Side-chain replacements in a nanobody against an alphaproteobacterial DNA-binding protein

The site on this DNA-binding protein from Alphaproteobacteria mixes acidic, basic and nonpolar side chains across loops and strands. Covering such a surface strips water from its polar groups, so a binder must offer them new partners while also fitting the surface's shape. All structures and binding effects here are computed, not measured.

Target: MNDFSQIPPVYAGIFTADKPPSLIGGQCTSCGAHHFPKPDICPDCLSEVRGADFGQSATIYSVTTVRTRAPLGLPSPYSVALVDLEDVPCRIFALMDPEQAGSFSIGQRVSLHVAPIGVNNEQKACLRPYFSADK

Starting nanobody: QVQLQESGGGLVQPGGSLRLSCAASGTIDTDNPMGWYRQAPGKERELVASISGFGQTKYAESVEGRFTISRDNVKNTLYLQMNSLKPEDTAMYYCRDRLSISWGQGTQVTVSS

Modelled complex:
Amino acid sequence: MNDFSQIPPVYAGIFTADKPPSLIGGQCTSCGAHHFPKPDICPDCLSEVRGADFGQSATIYSVTTVRTRAPLGLPSPYSVALVDLEDVPCRIFALMDPEQAGSFSIGQRVSLHVAPIGVNNEQKACLRPYFSADK
Amino acid sequence: QVQLQESGGGLVQPGGSLRLSCAASGTIDTDNPMGWYRQAPGKERELVASISGFGQTKYAESVEGRFTISRDNVKNTLYLQMNSLKPEDTAMYYCRDRLSISWGQGTQVTVSS
Repeated sequence: MNDFSQIPPVYAGIFTADKPPSLIGGQCTSCGAHHFPKPDICPDCLSEVRGADFGQSATIYSVTTVRTRAPLGLPSPYSVALVDLEDVPCRIFALMDPEQAGSFSIGQRVSLHVAPIGVNNEQKACLRPYFSADK
Repeated sequence: QVQLQESGGGLVQPGGSLRLSCAASGTIDTDNPMGWYRQAPGKERELVASISGFGQTKYAESVEGRFTISRDNVKNTLYLQMNSLKPEDTAMYYCRDRLSISWGQGTQVTVSS
């Protein structure tokens, strides 16, 4: 059982500690647009944005493997992707599972995980969300 | 620091109803999704109901149609109405801001004949 209760998130307010985890983003109270991370004010119409469950499933829109020195203690190589969330109409930039770096394909279905990866800007261990290919 | 206190649990017969309450010791951020979770002996905690800052609700399949989550933002209180209770609903129930990592004491619900 993974017990990450004492490790802070890399950023506050972007994912749950649930099993399975969910991303938490924002939905505009006026125009209904979805934004990730959650802004205070909707970039489209300037209305209030409130937190919403963005789920844990996505499809890869684009993916790149970075083979140079990784920031913030991320393993090298690592992959990053634009993914289309299945539960809300929102495309986000995301870290891909470092254990699977280089093995991802456009159109592949992936799911959200949360684990200690690297360090935050204060050089302390932190939880990061990432997407893995399901088996 | 806001702490959440669960209440309203108890012993109830199958088919019965209970309403759980979750009171905050301070101001709850009304933008955040809130959830009710449960943990039966020997099992992992699971999310059973969630309510967004908009009031949109989601439920675990096992409780859909029987449980209702609600939020009273004036009273800073989260509720779980549990109807048609079954023995498999027996668990310790917890409320939580879904962005928090901390748990309260919970409130025990026991459904037995």

Residues are numbered sequentially along each chain, without an antibody numbering scheme. Every replacement is in the binder, and each variant is compared with the baseline, the best design so far.

1. Glutamine goes in place of Asp31 in CDR1, and phenylalanine in place of Leu99 in CDR3. Asp31 forms a salt bridge with the target's Lys38 and a backbone hydrogen bond with its Gly51, but lies near its like-charged Glu48. Leu99 rests against target Gly13 and Ile24. Do these replacements strengthen the binder's hold? Prediction: no, binding gets much weaker. No reliable bound structure emerges. Losing the charge that pairs with Lys38 may matter, but the two effects cannot be separated.

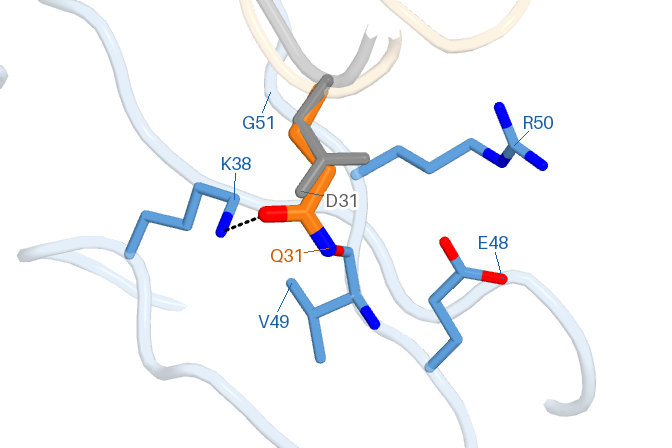
Glutamine in place of Asp31, near target Lys38, Glu48 and Gly51, with the old side chain gray, the new one orange and target residues blue. These views use one predicted model apiece and draw its polar contacts as dashes; only those that persist from model to model count as bonds in the text.

2. Threonine goes in place of Asp31, the partner of target Lys38, and asparagine in place of Leu99, which touches target Gly13 and Ile24. Claim: this variant and the baseline bind about equally. True or false? Prediction: false; the variant binds far worse. Its placement is uncertain. Threonine cannot form the salt bridge, and asparagine brings a polar amide to a nonpolar patch, so either could be responsible.

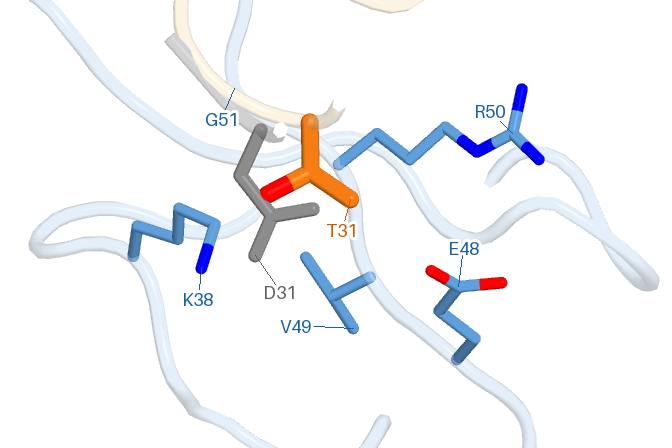
Threonine in place of Asp31, with target Lys38, Glu48 and Gly51.

3. Asparagine goes in place of Lys58 in CDR2, and proline in place of Ser100 in CDR3. Lys58 forms a salt bridge with target Asp53, while Ser100 has no lasting target contact. Is binding better, or not? Prediction: not; it is much worse. The model finds no convincing complex. Asparagine is short and uncharged, and proline may also distort the loop.

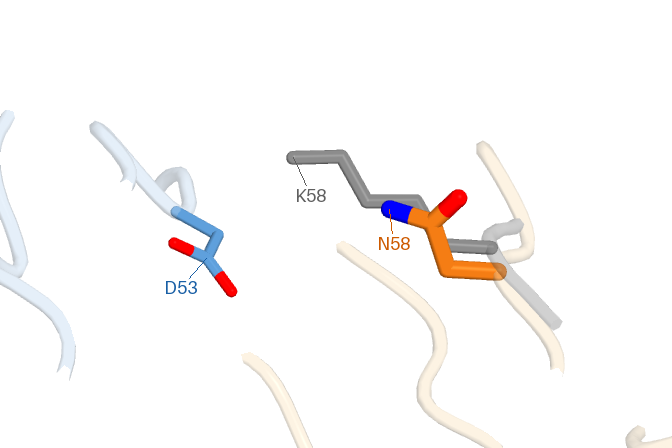
Asparagine in place of Lys58, with target Asp53.

4. This variant has valine in place of Arg96, a CDR3 residue paired with target Asp18, and alanine in place of Leu99, which meets target Gly13 and Ile24. Claim: it is a better binder than the baseline. Agree or disagree? Prediction: disagree; it binds far worse. No dependable arrangement is found, plausibly because a positive charge and nonpolar bulk disappear together.

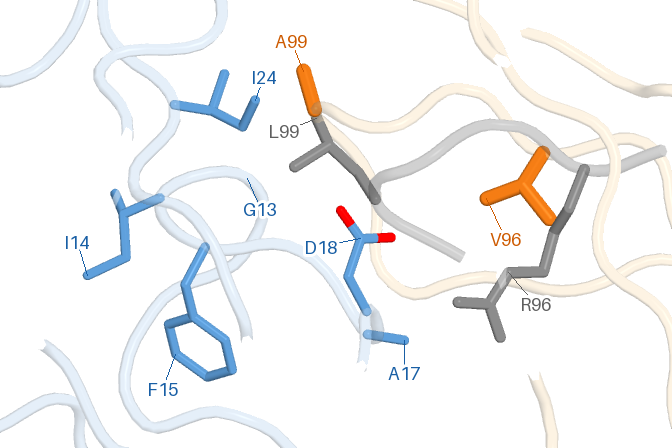
Valine in place of Arg96 and alanine in place of Leu99, with target Gly13, Phe15, Asp18 and Ile24.

5. Valine goes in place of Phe54 in CDR2, and glutamate in place of Arg98 in CDR3. Phe54 lies against target Gln27, Cys28 and Thr29. Arg98 touches target Thr16 and forms salt bridges with target Asp18 and Asp53. Is this variant a stronger binder? Prediction: no, it is far weaker. Its contacts cannot be read reliably. Putting a negative charge between acidic residues is the likelier cause, though it is not tested alone.

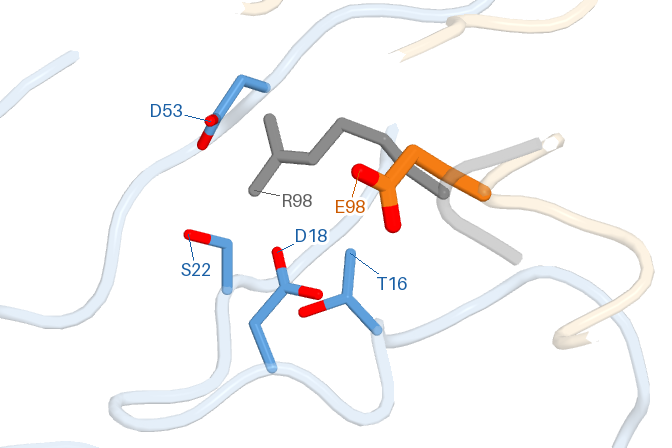
Glutamate in place of Arg98, with the variant laid onto the earlier design's pose beside target Thr16, Asp18, Ser22 and Asp53.

6. Threonine goes in place of Ser52, a CDR2 residue that only brushes target Gly51 and Ala52. Is this a gain, a loss or neutral for binding? Prediction: neutral. Threonine also grazes target Asp53, while the binder's Pro33 and Gly53 lose their packing and backbone hydrogen bond, respectively, with target Gly51. The extra methyl group seems to fit without adding much.

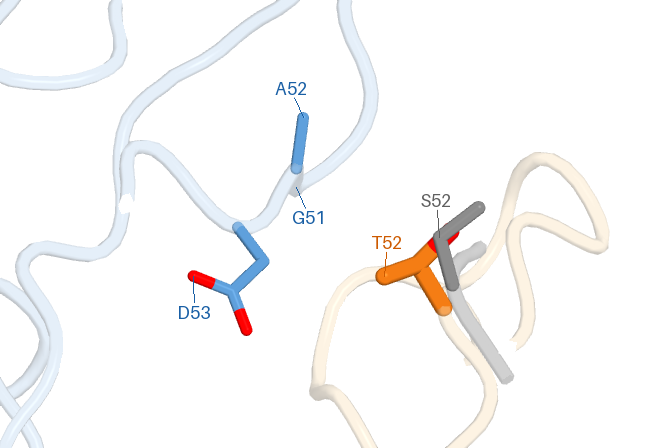
Threonine in place of Ser52, with target Gly51, Ala52 and Asp53.

7. Serine goes in place of Asp31, which pairs with target Lys38, and valine in place of Ser100, which has no regular partner. Do these replacements tighten the hold on the target? Prediction: no, binding gets much weaker. The complex is poorly defined. Every uncharged residue tried at 31 accompanies a large predicted loss, which suggests that the carboxylate matters, although a second replacement is always present.

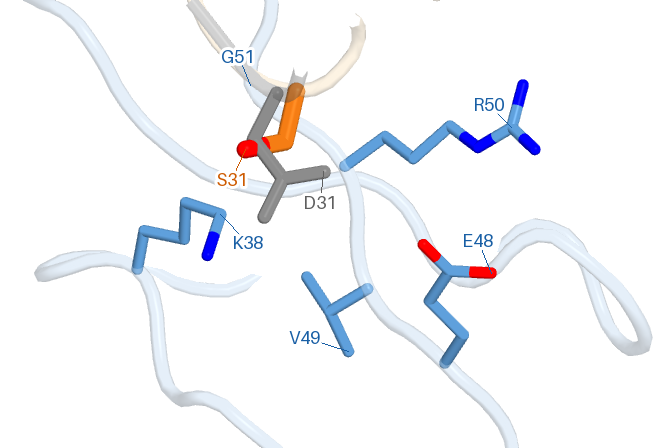
Serine in place of Asp31, with target Lys38, Glu48 and Gly51.

8. Tyrosine goes in place of Pro33, a CDR1 residue nestled against target Ile24 and Gly51. Claim: this variant and the baseline bind about equally. True or false? Prediction: false; the variant binds far worse. No trustworthy docking results. This single replacement accounts for the loss, perhaps because the large ring crowds the interface or the loop loses proline's rigidity.

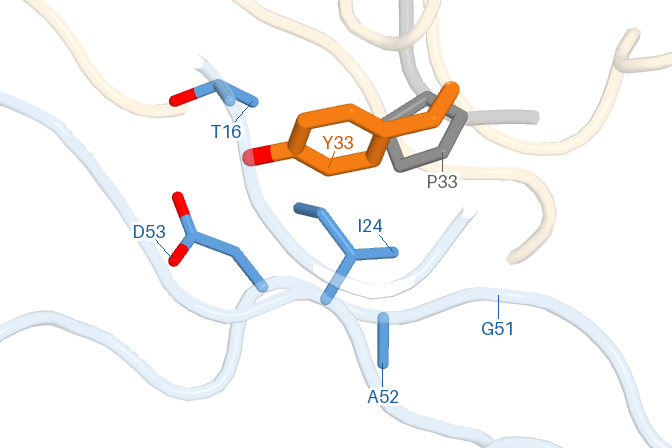
Tyrosine in place of Pro33, with target Thr16, Ile24, Gly51 and Asp53.

9. Arginine goes in place of Pro33, beside target Ile24 and Gly51, and glycine in place of Arg96, the partner of target Asp18. Is binding better, or not? Prediction: not; it is much worse. The binder has no clear position. A long, charged side chain probably suits proline's small nonpolar spot poorly, and glycine gives up a salt bridge.

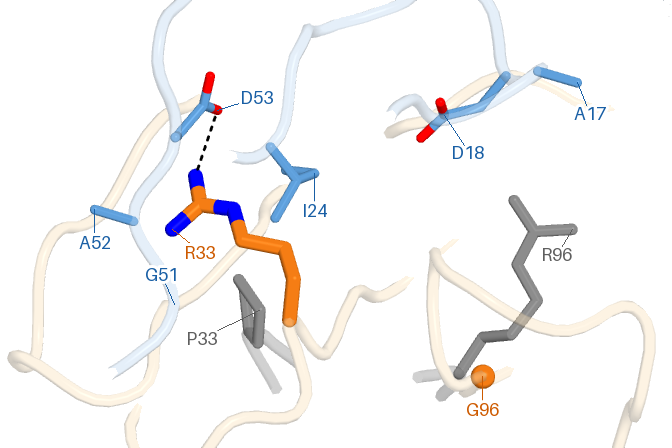
Arginine in place of Pro33 and glycine in place of Arg96, with target Asp18, Ile24, Gly51 and Asp53.

10. Threonine goes in place of Pro33, which sits against target Ile24 and Gly51. Claim: this variant is a better binder than the baseline. Agree or disagree? Prediction: disagree; it binds worse. The drop is smaller than with tyrosine, but the bound geometry is still uncertain. Since threonine is close to proline in size, the ring's shape or backbone restraint probably matters too.

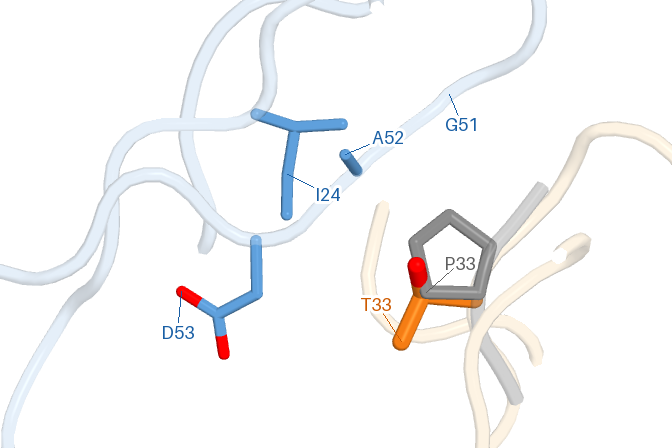
Threonine in place of Pro33, with target Ile24, Gly51, Ala52 and Asp53.

11. Aspartate goes in place of Ser52, which lightly touches target Gly51 and Ala52. Is this variant a stronger binder? Prediction: yes, stronger. Aspartate just reaches those residues and target Asp53. These faint contacts do not explain the gain, especially with a like charge nearby. Asp52 is carried forward in the new baseline.

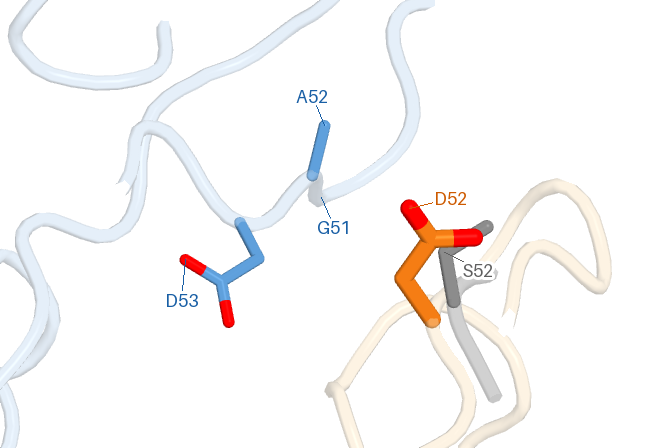
Aspartate in place of Ser52, with target Gly51, Ala52 and Asp53.

12. Serine goes in place of Lys58, and threonine in place of Arg96. The old residues form salt bridges with target Asp53 and Asp18, respectively. Is this a gain, a loss or neutral for binding? Prediction: a large loss. No credible complex forms in the model. Short hydroxyl side chains probably cannot supply the reach and charge that these aspartates favor.

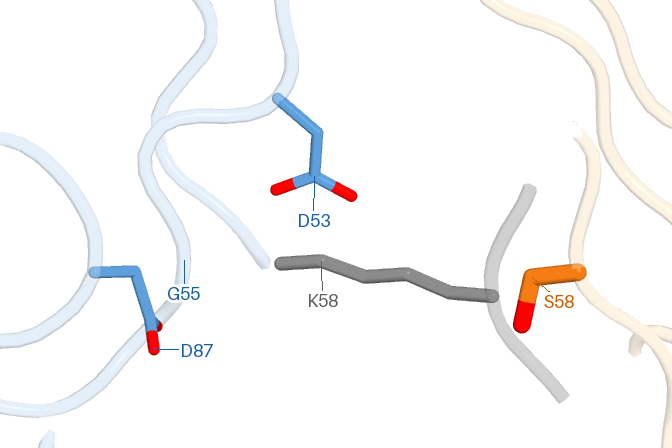
Serine in place of Lys58, with target Asp53, Gly55 and Asp87.

13. Asparagine goes in place of Asp52, which skims target Gly51, Ala52 and Asp53, and phenylalanine in place of Ile101, a CDR3 residue grazing target Ser5. Do these replacements strengthen the binder's hold? Prediction: no, binding gets weaker. Phe101 packs against target Pro9, Phe15, Thr16, Ala17 and Leu127. However, Asn52 only brushes target Gly51, and the binder's Gly53 loses its backbone hydrogen bond to that residue. The new packing may not repay a looser CDR2, though neither replacement is isolated.

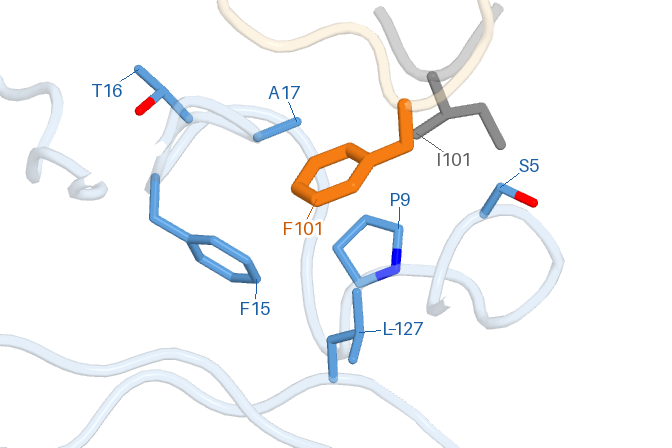
Phenylalanine in place of Ile101, with target Ser5, Pro9, Phe15, Thr16, Ala17 and Leu127.

14. Arginine goes in place of Lys58, the partner of target Asp53, and glutamate in place of Arg98, which engages target Thr16, Asp18, Ser22 and Asp53. Claim: this variant and the baseline bind about equally. True or false? Prediction: false; the variant binds far worse. Its orientation is unresolved. Position 58 stays positive, so suspicion falls mainly on the charge reversal at 98, shared with variant 5.

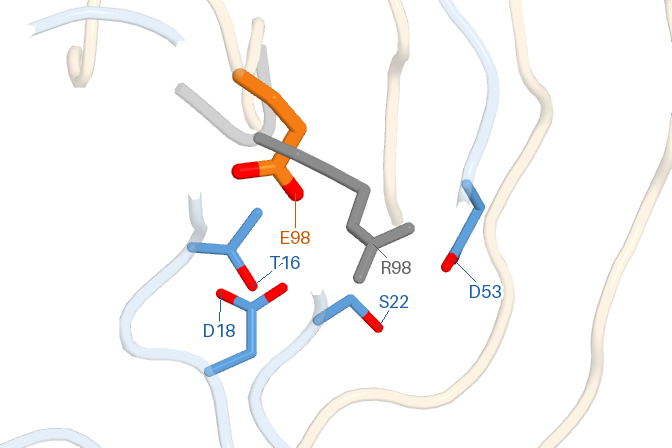
Glutamate in place of Arg98, with the variant laid onto the earlier design's pose near target Thr16, Asp18, Ser22 and Asp53.

15. Valine goes in place of Phe54, now against target Gln27, Thr29 and Arg50, and aspartate in place of Ile101, which grazes target Ser5. Is binding better, or not? Prediction: better, yes. Val54 keeps only the Gln27 contact, and Asp101 has no stable partner. The binder's Asp52 now packs against target Asp53 and hydrogen-bonds to its backbone. Binder Asp31 no longer sits close to target Glu48, while binder Leu99 loses target Ile24. A smaller residue at 54 may let CDR2 settle, but the credit cannot be divided. Both replacements enter the baseline.

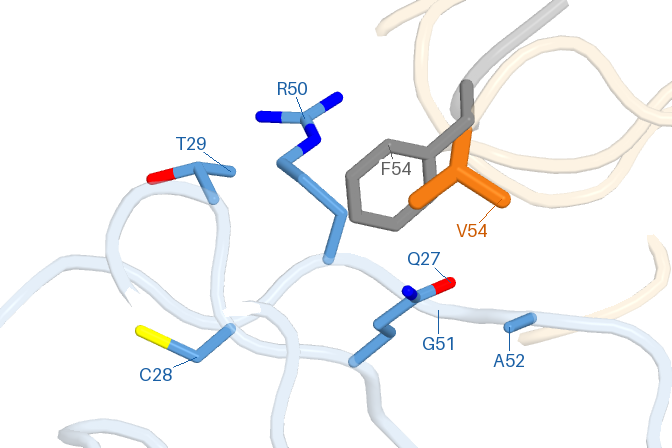
Valine in place of Phe54, with target Gln27, Thr29, Arg50 and Ala52.

16. Serine goes in place of Thr30, a CDR1 residue without a persistent contact, and phenylalanine in place of Leu99, which now touches only target Gly13. Claim: this variant is a better binder than the baseline. Agree or disagree? Prediction: disagree; it binds worse. Ser30 finds no partner. Phe99 packs against target Gly13, Ile24 and Lys38 and makes a backbone hydrogen bond with Gly13. Meanwhile, binder Asp31 again approaches target Glu48, and binder Asp52 stops packing against target Asp53. These shifts may outweigh the added contacts.

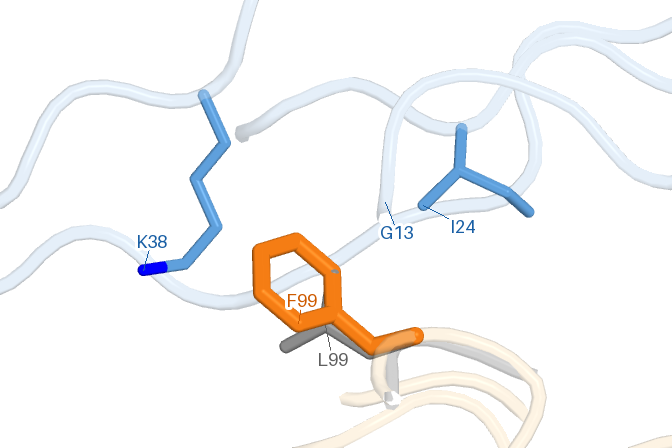
Phenylalanine in place of Leu99, with target Gly13, Ile24 and Lys38.

17. Phenylalanine goes in place of Leu99, which touches target Gly13, and isoleucine in place of Asp101, which lacks a steady partner. Is this variant a stronger binder? Prediction: yes, stronger. Phe99 covers target Gly13, Phe15, Thr16 and Ile24, while Ile101 grazes target Ser5. Binder Thr30 gains hydrogen bonds to target Arg50, and binder Asp31 regains its salt bridge with target Lys38. Contacts from binder Pro33, Glu44 and Val54 to target Gly51, Lys19 and Gln27, respectively, are lost. The ring probably fills the nonpolar patch well, but the predicted losses in variants 1 and 16 suggest that its value depends on the rest of the binder. Both replacements are kept.

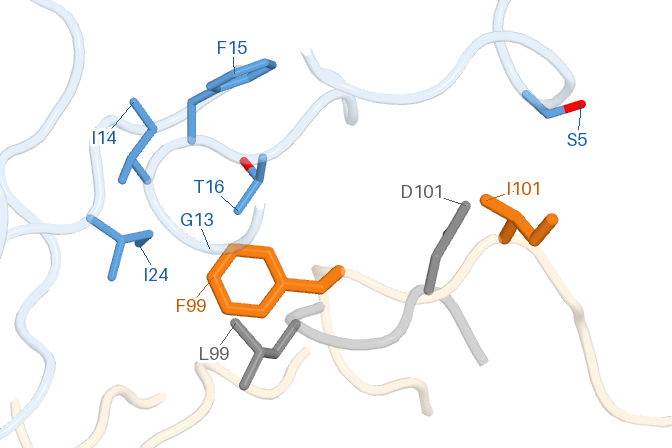
Phenylalanine in place of Leu99 and isoleucine in place of Asp101, with the old binder laid onto the new pose beside target Ser5, Gly13, Phe15, Thr16 and Ile24.

Variant 17 is the best design overall. It differs from the start by Asp52, Val54 and Phe99, has a confidently modelled interface, and is predicted to bind far better.

Final nanobody: QVQLQESGGGLVQPGGSLRLSCAASGTIDTDNPMGWYRQAPGKERELVASIDGVGQTKYAESVEGRFTISRDNVKNTLYLQMNSLKPEDTAMYYCRDRFSISWGQGTQVTVSS

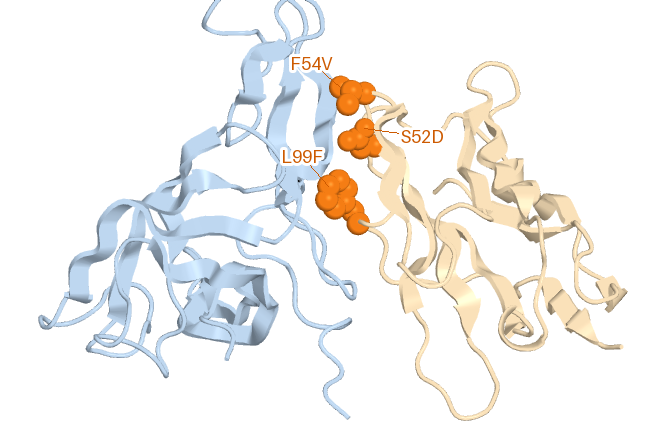
The whole final complex, with the target pale blue, the binder pale orange and side chains that differ from the start as orange spheres.

The predictions favor positive side chains facing the target's aspartates. Binder Arg98 bridges target Asp18 and Asp53 and hydrogen-bonds with its Thr16 and Ser22, while binder Lys58 pairs with target Asp53 and Asp87. Framework Tyr37 also hydrogen-bonds to target Asp18. Binder Arg96 seems worth keeping, although its starting salt bridge is absent from the final model and it is never replaced alone.

Facing the target's basic residues, the models favor binder Asp31 for Lys38 and Thr30 for Arg50. Along the target strand from Arg50 to Asp53, they favor a compact CDR2 with Asp52, Gly53 and Val54 hydrogen-bonding to the backbone. The nonpolar area around target Ile24 suits binder Pro33 and, with Thr30 and Ile101 present, Phe99.

The predictions argue against replacing Pro33 and, less directly, against a negative charge at binder position 98 or neutral residues at 31, 58 and 96. They also disfavor added packing that comes at the cost of CDR2's fit along the target strand.